# Sequence changes in a minibinder against a bacterial HU family DNA-binding protein

Target sequence (HU family protein): MNKSEFVSYIAENHQMTKAEATKVIDIFIESVTSALKNKDDVQLIGFGSFSVSDIAARSGHNPQTGETITIPARRQPKFKAGQKLKDACN

Starting minibinder, 94 residues: EKSYYTLTLEDFEGFKEIADDVLSASTYIDDNGNDIYADLFIDTKTKTVWLDVFPLDDDGYPFMLAQAMSEDGKSVTASIRVNGRDVTVTVRLQ

Computed backbone of the complex, before any changes:
Amino acid sequence: MNKSEFVSYIAENHQMTKAEATKVIDIFIESVTSALKNKDDVQLIGFGSFSVSDIAARSGHNPQTGETITIPARRQPKFKAGQKLKDACN
Amino acid sequence: EKSYYTLTLEDFEGFKEIADDVLSASTYIDDNGNDIYADLFIDTKTKTVWLDVFPLDDDGYPFMLAQAMSEDGKSVTASIRVNGRDVTVTVRLQ
Repeated sequence: MNKSEFVSYIAENHQMTKAEATKVIDIFIESVTSALKNKDDVQLIGFGSFSVSDIAARSGHNPQTGETITIPARRQPKFKAGQKLKDACN
Repeated sequence: EKSYYTLTLEDFEGFKEIADDVLSASTYIDDNGNDIYADLFIDTKTKTVWLDVFPLDDDGYPFMLAQAMSEDGKSVTASIRVNGRDVTVTVRLQ
């Protein structure tokens, strides 16, 4: 299910227009993105949490050529499902 | 204790050039509450692919057990051991 299909799913199940459902999704995505950019976690009790891991730079090498490369530091966004969501899927 | 995970290229978005002719993208796996990170590398000059797998939040000093491209070139596998726990990740390229 892609974004367009999910918009239709929300609109149908919640008796709203696709325009309204798109707005709901876009506001949620933008808000989570903004919070994580500002180093604020988002914890939604009963659903899960959004956070960022800081991954340090490290050395690596291509195992096929042996060439050494530097792998830059990066920030990895992540989502961890809460127990209620896990239970709903099992 | 052994854990096995299968990913696809769709799990890796936003390939970036990290060195001359080397692209990389990353994802993670929740291994029973432990974050296991996977970096997929593409050398565009040699057209080779490799996978690096590591725990970030574990001080157990992981070490590589194995890494291999499949004979048909359709997957790449990496295995590590950390704190007596084996984690194997396979990425299907097709």

In the starting model, the binder's strands lay against a largely β-stranded stretch of the target, from Ser53 to Lys80. There the target offered basic side chains (Arg58, Arg74, Lys78, Lys80), nonpolar ones (Ile55, Pro63, Ile69, Ile71) and neutral hydrogen-bonding groups (Ser53, Asn62, Gln64, Gln76).

All structures and shifts in binding below were computed, not measured. Each variant was built on the baseline, meaning the best design up to that point, and every change was in the binder.

## Variant 1: p.Ser26Gly, p.Tyr28Val, p.Tyr61Asn

Between this variant and the baseline, the better predicted binder was by far the baseline. Binder Ser26 had hydrogen-bonded to target Arg74, while binder Tyr28 had rested on target Lys78 and bonded to the Phe79 backbone. Binder Tyr61 had no consistent partner. The variant could not be placed reliably, so the responsible change was unclear.

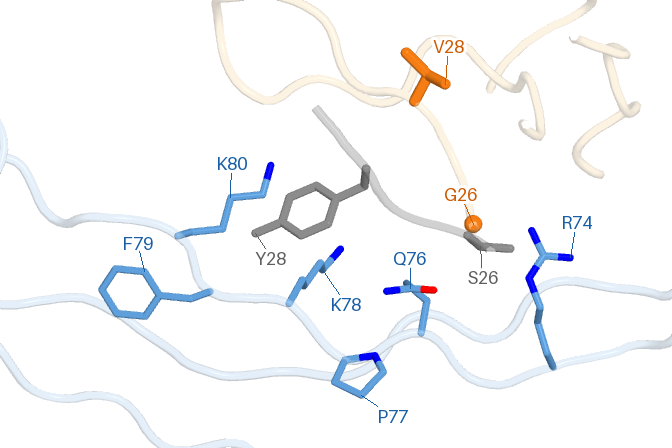
p.Tyr28Val and p.Ser26Gly overlaid on the baseline pose near target Arg74, Lys78 and Phe79, with old side chains gray, new ones orange and target residues blue. In every panel, a dashed line is a polar contact in that particular model; the text goes by what most predictions agree on, which may be fewer bonds.

## Variant 2: p.Tyr37Ser, p.Trp50Thr, p.Phe54Glu

This variant was predicted to bind much less strongly than the baseline. Binder Tyr37 had covered target Ser53, Ile55 and Gln76, binder Trp50 had met target Asn62 and Pro63, and binder Phe54 had lain against target Ile55 and Arg58. No dependable pose emerged, probably because the smaller polar replacements removed so much packing surface.

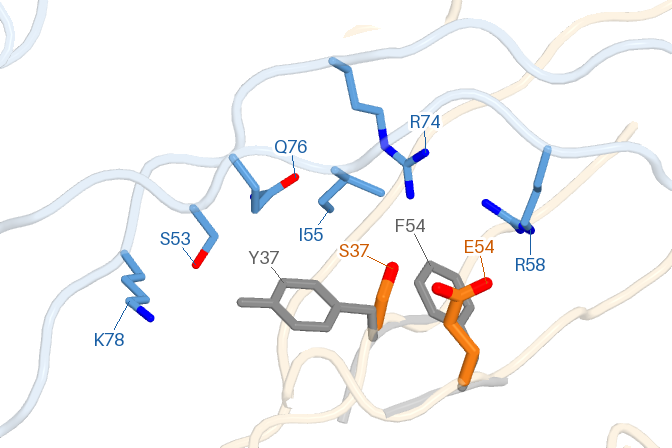
p.Tyr37Ser and p.Phe54Glu overlaid on the baseline pose near target Ser53, Ile55 and Arg58.

## Variant 3: p.Ala19Leu, p.Gly33Ser, p.Gln67Ile

All told, modelled binding was far weaker with these changes. Binder Ala19 had sat against target Ile69, while binder Gly33 and Gln67 had only grazed target Lys80 and Pro63, respectively. Leucine may have been too bulky at position 19, but the pose was too uncertain to tell.

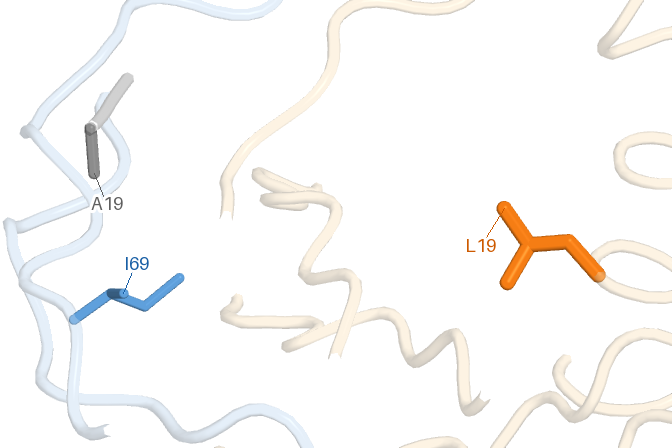
p.Ala19Leu overlaid on the baseline pose beside target Ile69.

## Variant 4: p.Gly33Gln, p.Val49Ser, p.Phe54Ile

These changes left predicted affinity about level, and the baseline stayed. Binder Ile54 kept the phenylalanine's packing against target Arg58 but not Ile55. Binder positions 33 and 49 lost marginal contacts, while binder Met69 gained one with target Gln64. An aromatic ring thus seemed dispensable at position 54 when another nonpolar group could lie along the arginine.

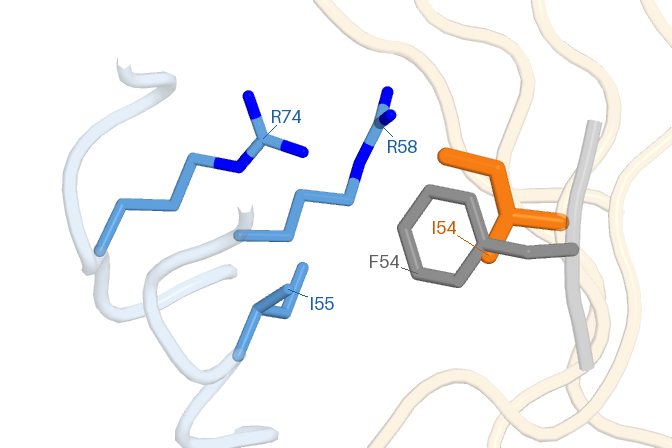
p.Phe54Ile with target Ile55, Arg58 and Arg74.

## Variant 5: p.Asp39Trp, p.Trp50Leu, p.Asp52Phe

Of the two designs, the baseline was expected to bind far better. Binder Asp39 had formed salt bridges with target Arg58 and Arg74, and binder Asp52 with the same Arg58. Aromatic rings cannot supply that countercharge, and leucine offers target Asn62 and Pro63 less surface than tryptophan. Either loss might explain why no convincing pose was found.

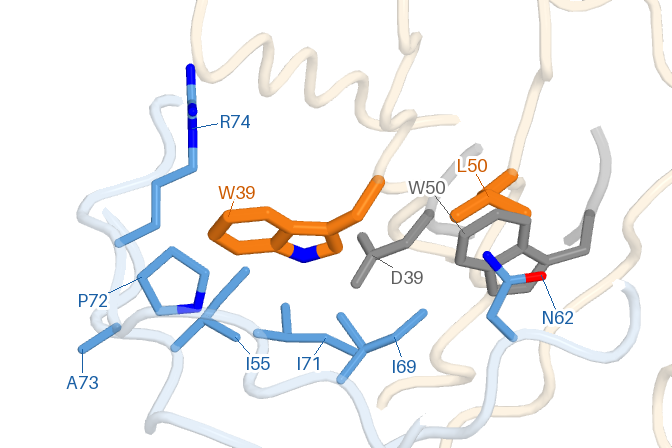
p.Asp39Trp and p.Trp50Leu with target Asn62, Ile69, Ile71 and Arg74.

## Variant 6: p.Asp35Asn, p.Asp39Tyr, p.Leu56Ile

Binding to the target was computed to be far weaker than the baseline's. The changes removed the charges that paired binder Asp35 with target Lys78 and Lys80, and binder Asp39 with the target arginines. They also reshaped binder residue 56, which had touched target Ile55. Lost charge pairing was a plausible cause, although the variant's placement was unreliable.

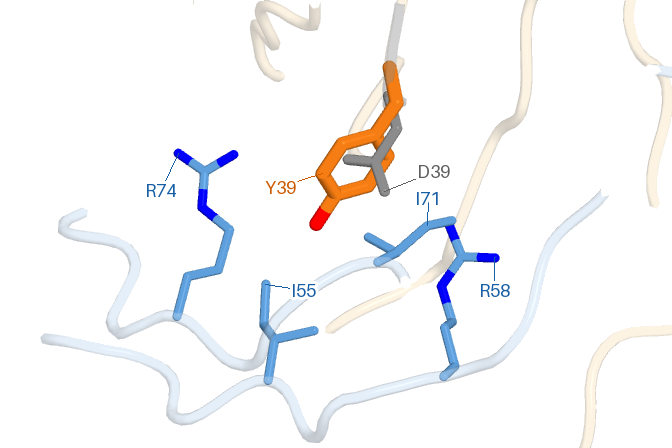
p.Asp39Tyr with target Ile55, Arg58, Ile71 and Arg74.

## Variant 7: p.Tyr28His, p.Asp39Glu, p.Thr48Gln

Overall, this variant was predicted to bind much more weakly, with no trustworthy pose. Glutamate kept the charge facing target Arg58 and Arg74 but lengthened the side chain, so reach may have mattered. However, the variant also replaced binder Tyr28, which had lain on target Lys78, and binder Thr48, which had hydrogen-bonded to target Asn62.

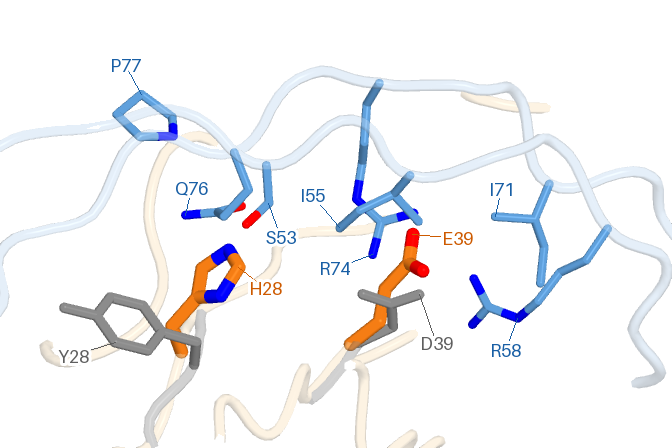
p.Tyr28His and p.Asp39Glu overlaid on the baseline pose near target Arg58, Arg74 and Gln76.

## Variant 8: p.Asp30Asn, p.Asp43Phe, p.Val49Leu

This combination led to a large loss of predicted affinity. Binder Asp30 had paired with target Lys80, binder Asp43 had sat near the like-charged target Glu67, and binder Val49 had brushed target Gln64. Any relief from repulsion was perhaps outweighed by the lost salt bridge or the added bulk; the binding mode was unresolved.

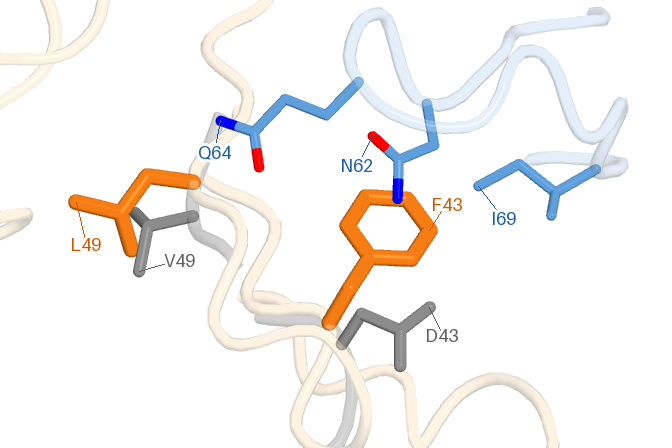
p.Asp43Phe and p.Val49Leu overlaid on the baseline pose near target Asn62, Gln64 and Ile69.

## Variant 9: p.Ile18Leu, p.Asp39Tyr, p.Asp43Gln

Set against this variant, the baseline was much the better modelled binder. Binder Ile18 had contacted target Ile71 and Pro72. Glutamine at 43 removed the charge near target Glu67, but tyrosine at 39 removed the acid serving target Arg58 and Arg74. No reliable pose remained. Suspicion fell on losing binder Asp39, though it was never changed alone.

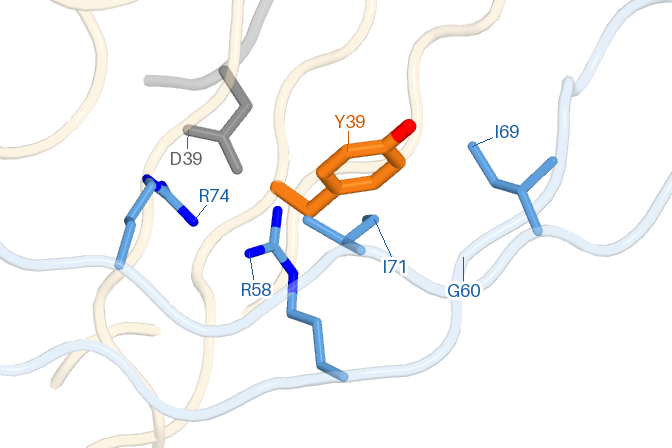
p.Asp39Tyr overlaid on the baseline pose near target Arg58, Ile71 and Arg74.

## Variant 10: p.Ile18Val, p.Tyr37Trp, p.Gln67Lys

This variant was predicted to bind more strongly than the baseline and replaced it. Binder Lys67 packed against target His61 and Pro63 and hydrogen-bonded to the His61 backbone, where glutamine had hardly engaged. Binder Trp37 kept the tyrosine's packing but lost its hydrogen bond to target Ser53, and binder Val18 retained target Pro72 but not Ile71.

Elsewhere, the binder's Gly60–Pro62 loop settled against target Ala56 and Arg58, adding a hydrogen bond between backbones. Binder Asp43 no longer sat close to target Glu67, and binder Phe54 let go of target Ile55. The gain may have come partly from these wider adjustments.

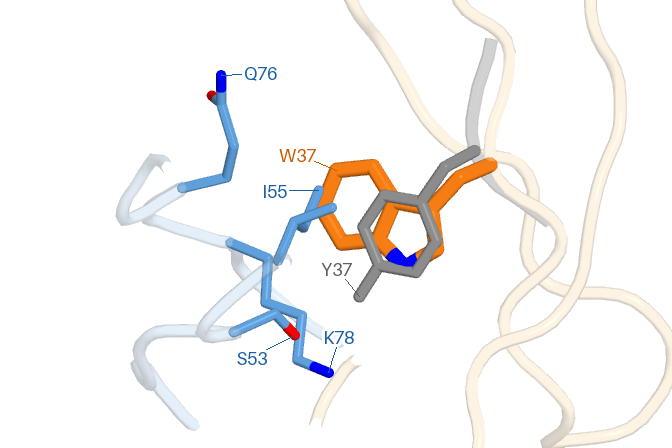
p.Tyr37Trp with target Ser53, Ile55, Gln76 and Lys78.

## Variant 11: p.Ser24Met, p.Trp37Tyr, p.Lys67Gln

Taken together, these changes strengthened predicted binding and were carried forward. Binder Ser24 had lacked a steady partner, whereas Met24 reached target Ile71 and Arg74. Methionine's flexible nonpolar chain suits both an isoleucine and the hydrocarbon stem of an arginine.

The other changes restored starting residues. Binder Tyr37 regained its bond to target Ser53, and binder Gln67 kept the bond to the target His61 backbone, so that bond did not require lysine. Binder Val18 now touched target Ile69.

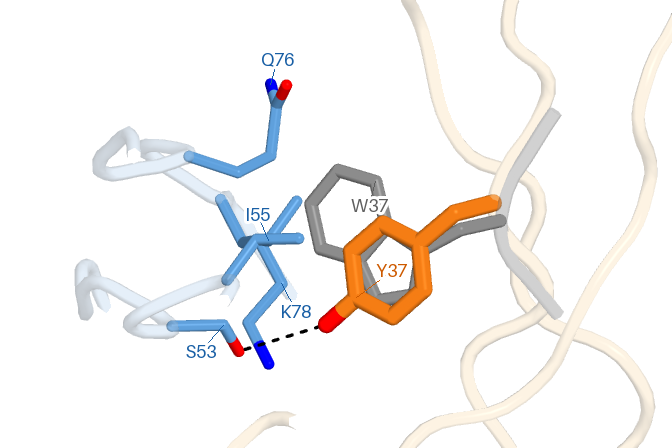
p.Trp37Tyr with target Ser53, Ile55, Gln76 and Lys78.

## Variant 12: p.Ser26Gln, p.Phe54Gln, p.Met69Gln

Of this pair, the baseline was the better predicted binder. Binder Gln26 preserved the hydrogen bond to target Arg74, binder Gln69 bonded to target Gln64, and binder Gln54 traded packing against target Arg58 for a hydrogen bond. Meanwhile, binder Val22, Tyr37 and Leu65 lost packing against target Ile69, Ser53 and Arg58, respectively. The polar contacts, which must compete with water, apparently did not compensate.

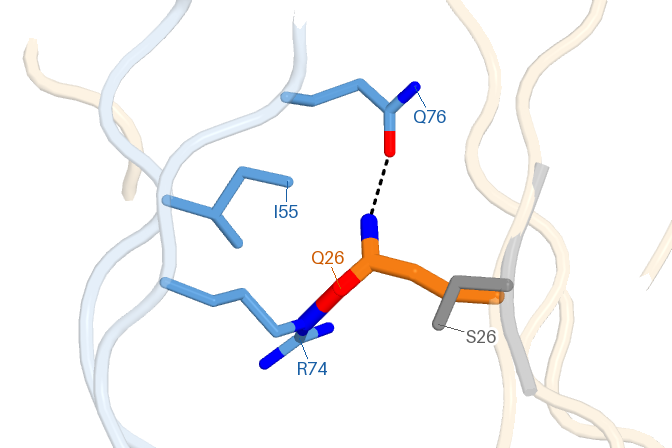
p.Ser26Gln with target Ile55, Arg74 and Gln76.

## Variant 13: p.Val22Ala, p.Phe54Asp, p.Leu65Val

Modelled binding for this variant fell far below the baseline's. All the changes shortened packing side chains: binder Val22 had met target Ile69, and binder Phe54 and Leu65 had met target Arg58. The pose became indeterminate. As in variant 2, an acid at position 54 seemed a poor substitute for nonpolar cover, despite the nearby positive charge.

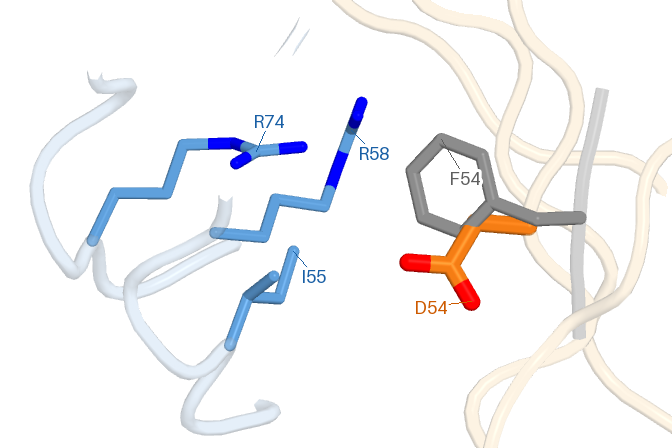
p.Phe54Asp with target Ile55, Arg58 and Arg74.

## Variant 14: p.Val22Trp, p.Trp50Tyr, p.Gln67Asp

All told, this variant was expected to bind far more weakly. Binder Trp50 had spanned target Asn62, Pro63 and Ile69, but tyrosine only skimmed Asn62. Binder Asp67 lost the glutamine's hold on target His61 and Pro63. Although binder Trp22 kept target Ile69 and added a hydrogen bond to Glu67, the pose shifted, and the looser grip around target His61–Gln64 probably dominated.

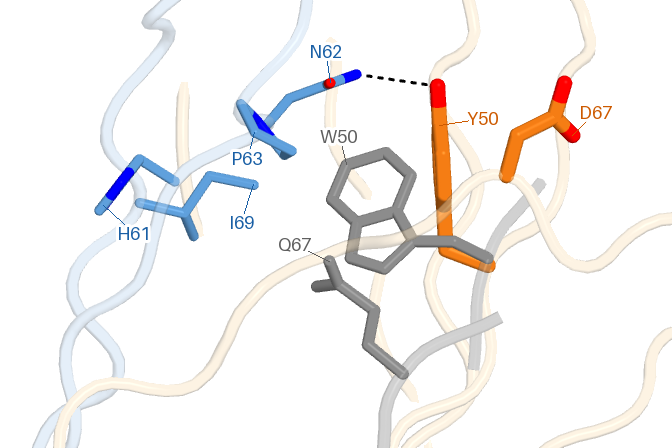
p.Trp50Tyr and p.Gln67Asp with target His61, Asn62, Pro63 and Ile69.

## Variant 15: p.Val22Gln, p.Tyr37Asp, p.Asp59Glu

The result was rough parity in predicted affinity, so the changes were not kept. Binder Asp37 gave up the tyrosine's contacts but formed a salt bridge with target Lys78, which may have offset the loss. Binder Gln22 stayed against target Ile69 and bonded to Glu67, while binder residue 59 still only grazed target Ala56.

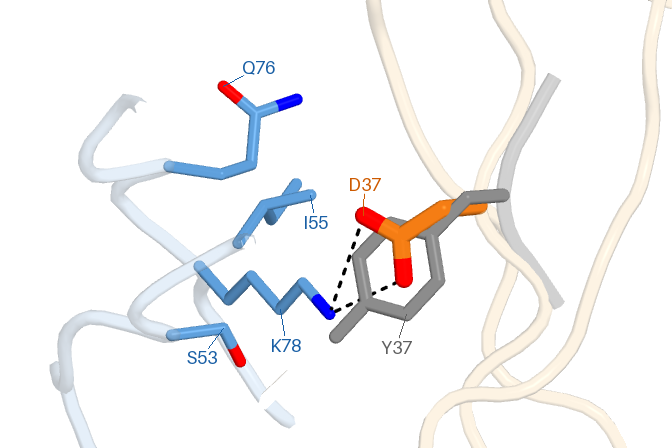
p.Tyr37Asp with target Ser53, Ile55, Gln76 and Lys78.

## Variant 16: p.Ser26Gly, p.Tyr28Val, p.Met69Arg

Of the two, the variant was the better predicted binder, and it became the baseline. Binder Arg69 kept the methionine's packing against target Pro63 and hydrogen-bonded to target Gln64, which binder Thr46 now also touched. Binder Gly26 lost the bond to target Arg74. Binder Val28 lost the bond to the target Phe79 backbone but still rested on Gln76 and Lys78.

The same changes at 26 and 28 had appeared in variant 1. The opposite outcome suggested that the accompanying change or the updated baseline made the difference.

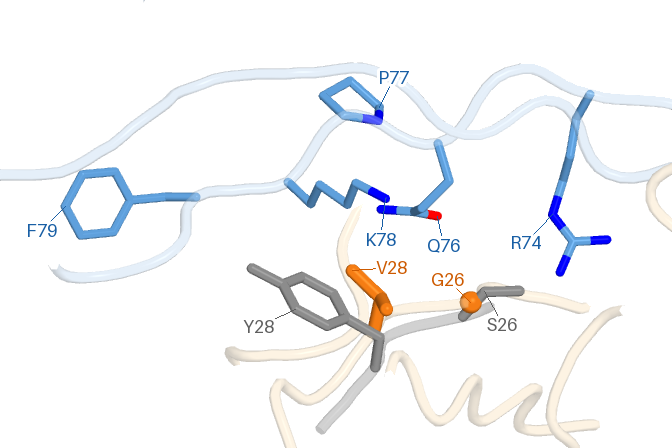
p.Tyr28Val and p.Ser26Gly with target Arg74, Gln76, Lys78 and Phe79.

## Variant 17: p.Met24Ser, p.Tyr37Val, p.Val87Ile

This variant was computed to bind much less strongly than the baseline. Binder Ser24 lost the methionine's contacts with target Ile71 and Arg74. Binder Val37 reached only target Ile55 and, unlike aspartate, offered no salt bridge in return. Binder Asp35 also lost its pairing with target Lys80. Binder residue 87 stayed off the interface, making positions 24 and 37 the likelier causes.

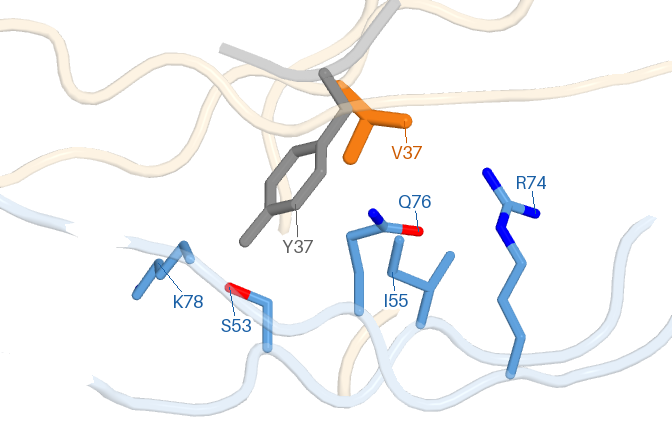
p.Tyr37Val with target Ser53, Ile55, Gln76 and Lys78.

## Variant 18: p.Gly33Glu, p.Phe41Ser, p.Phe54Trp

These changes brought a large drop in predicted affinity. Binder Glu33 lost the glycine's backbone hydrogen bond to target Lys80, binder Ser41 lost the phenylalanine's contact with target Ile71, and binder Trp54 leaned on target Ile55 instead of Arg58. A salt bridge gained between binder Asp30 and target Lys80 was apparently not enough.

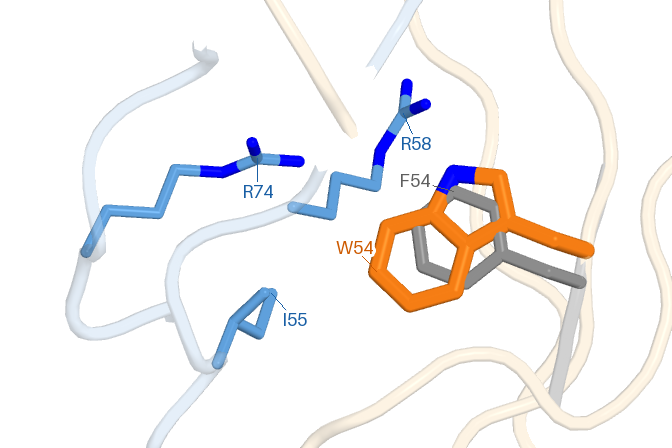
p.Phe54Trp with target Ile55, Arg58 and Arg74.

## The final design and what the target wants

Variant 16 was the best overall and was predicted to bind far better than the start, with a confidently modelled interface. It carried p.Ile18Val, p.Ser24Met, p.Ser26Gly, p.Tyr28Val and p.Met69Arg.

Final sequence: EKSYYTLTLEDFEGFKEVADDVLMAGTVIDDNGNDIYADLFIDTKTKTVWLDVFPLDDDGYPFMLAQARSEDGKSVTASIRVNGRDVTVTVRLQ

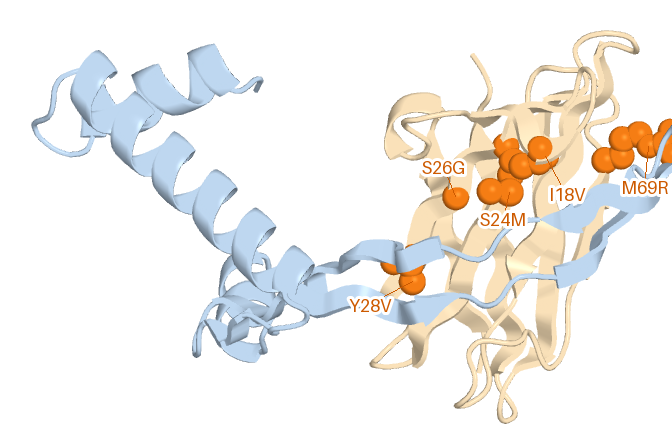
The final complex, with the target pale blue, the binder pale orange and side chains differing from the start as orange spheres.

Because changes always came in groups, preferences at single positions remained inferences. The predictions favored acids facing the target's basic residues: binder Asp39 at target Arg58 and Arg74, binder Asp52 at target Arg58, and binder Asp35 at target Lys78 and Lys80.

Around those charges, they favored nonpolar cover. That meant binder Val18 and Ala19 on target Ile69, binder Met24 and Phe41 on target Ile71, binder Trp50 across target Asn62 and Pro63, and phenylalanine or isoleucine at binder position 54 along target Arg58. Binder position 37 accommodated a large aromatic over target Ser53, Ile55 and Gln76, or an aspartate reaching Lys78. Near target His61–Gln64, long side chains that both packed and hydrogen-bonded, such as binder Gln67 and Arg69, fared well.

The predictions disfavored combinations that replaced binder Asp39 or Trp50, put polar residues or tryptophan at binder position 54, or shrank the packing side chains at binder positions 24, 37 and 41 without supplying a new interaction.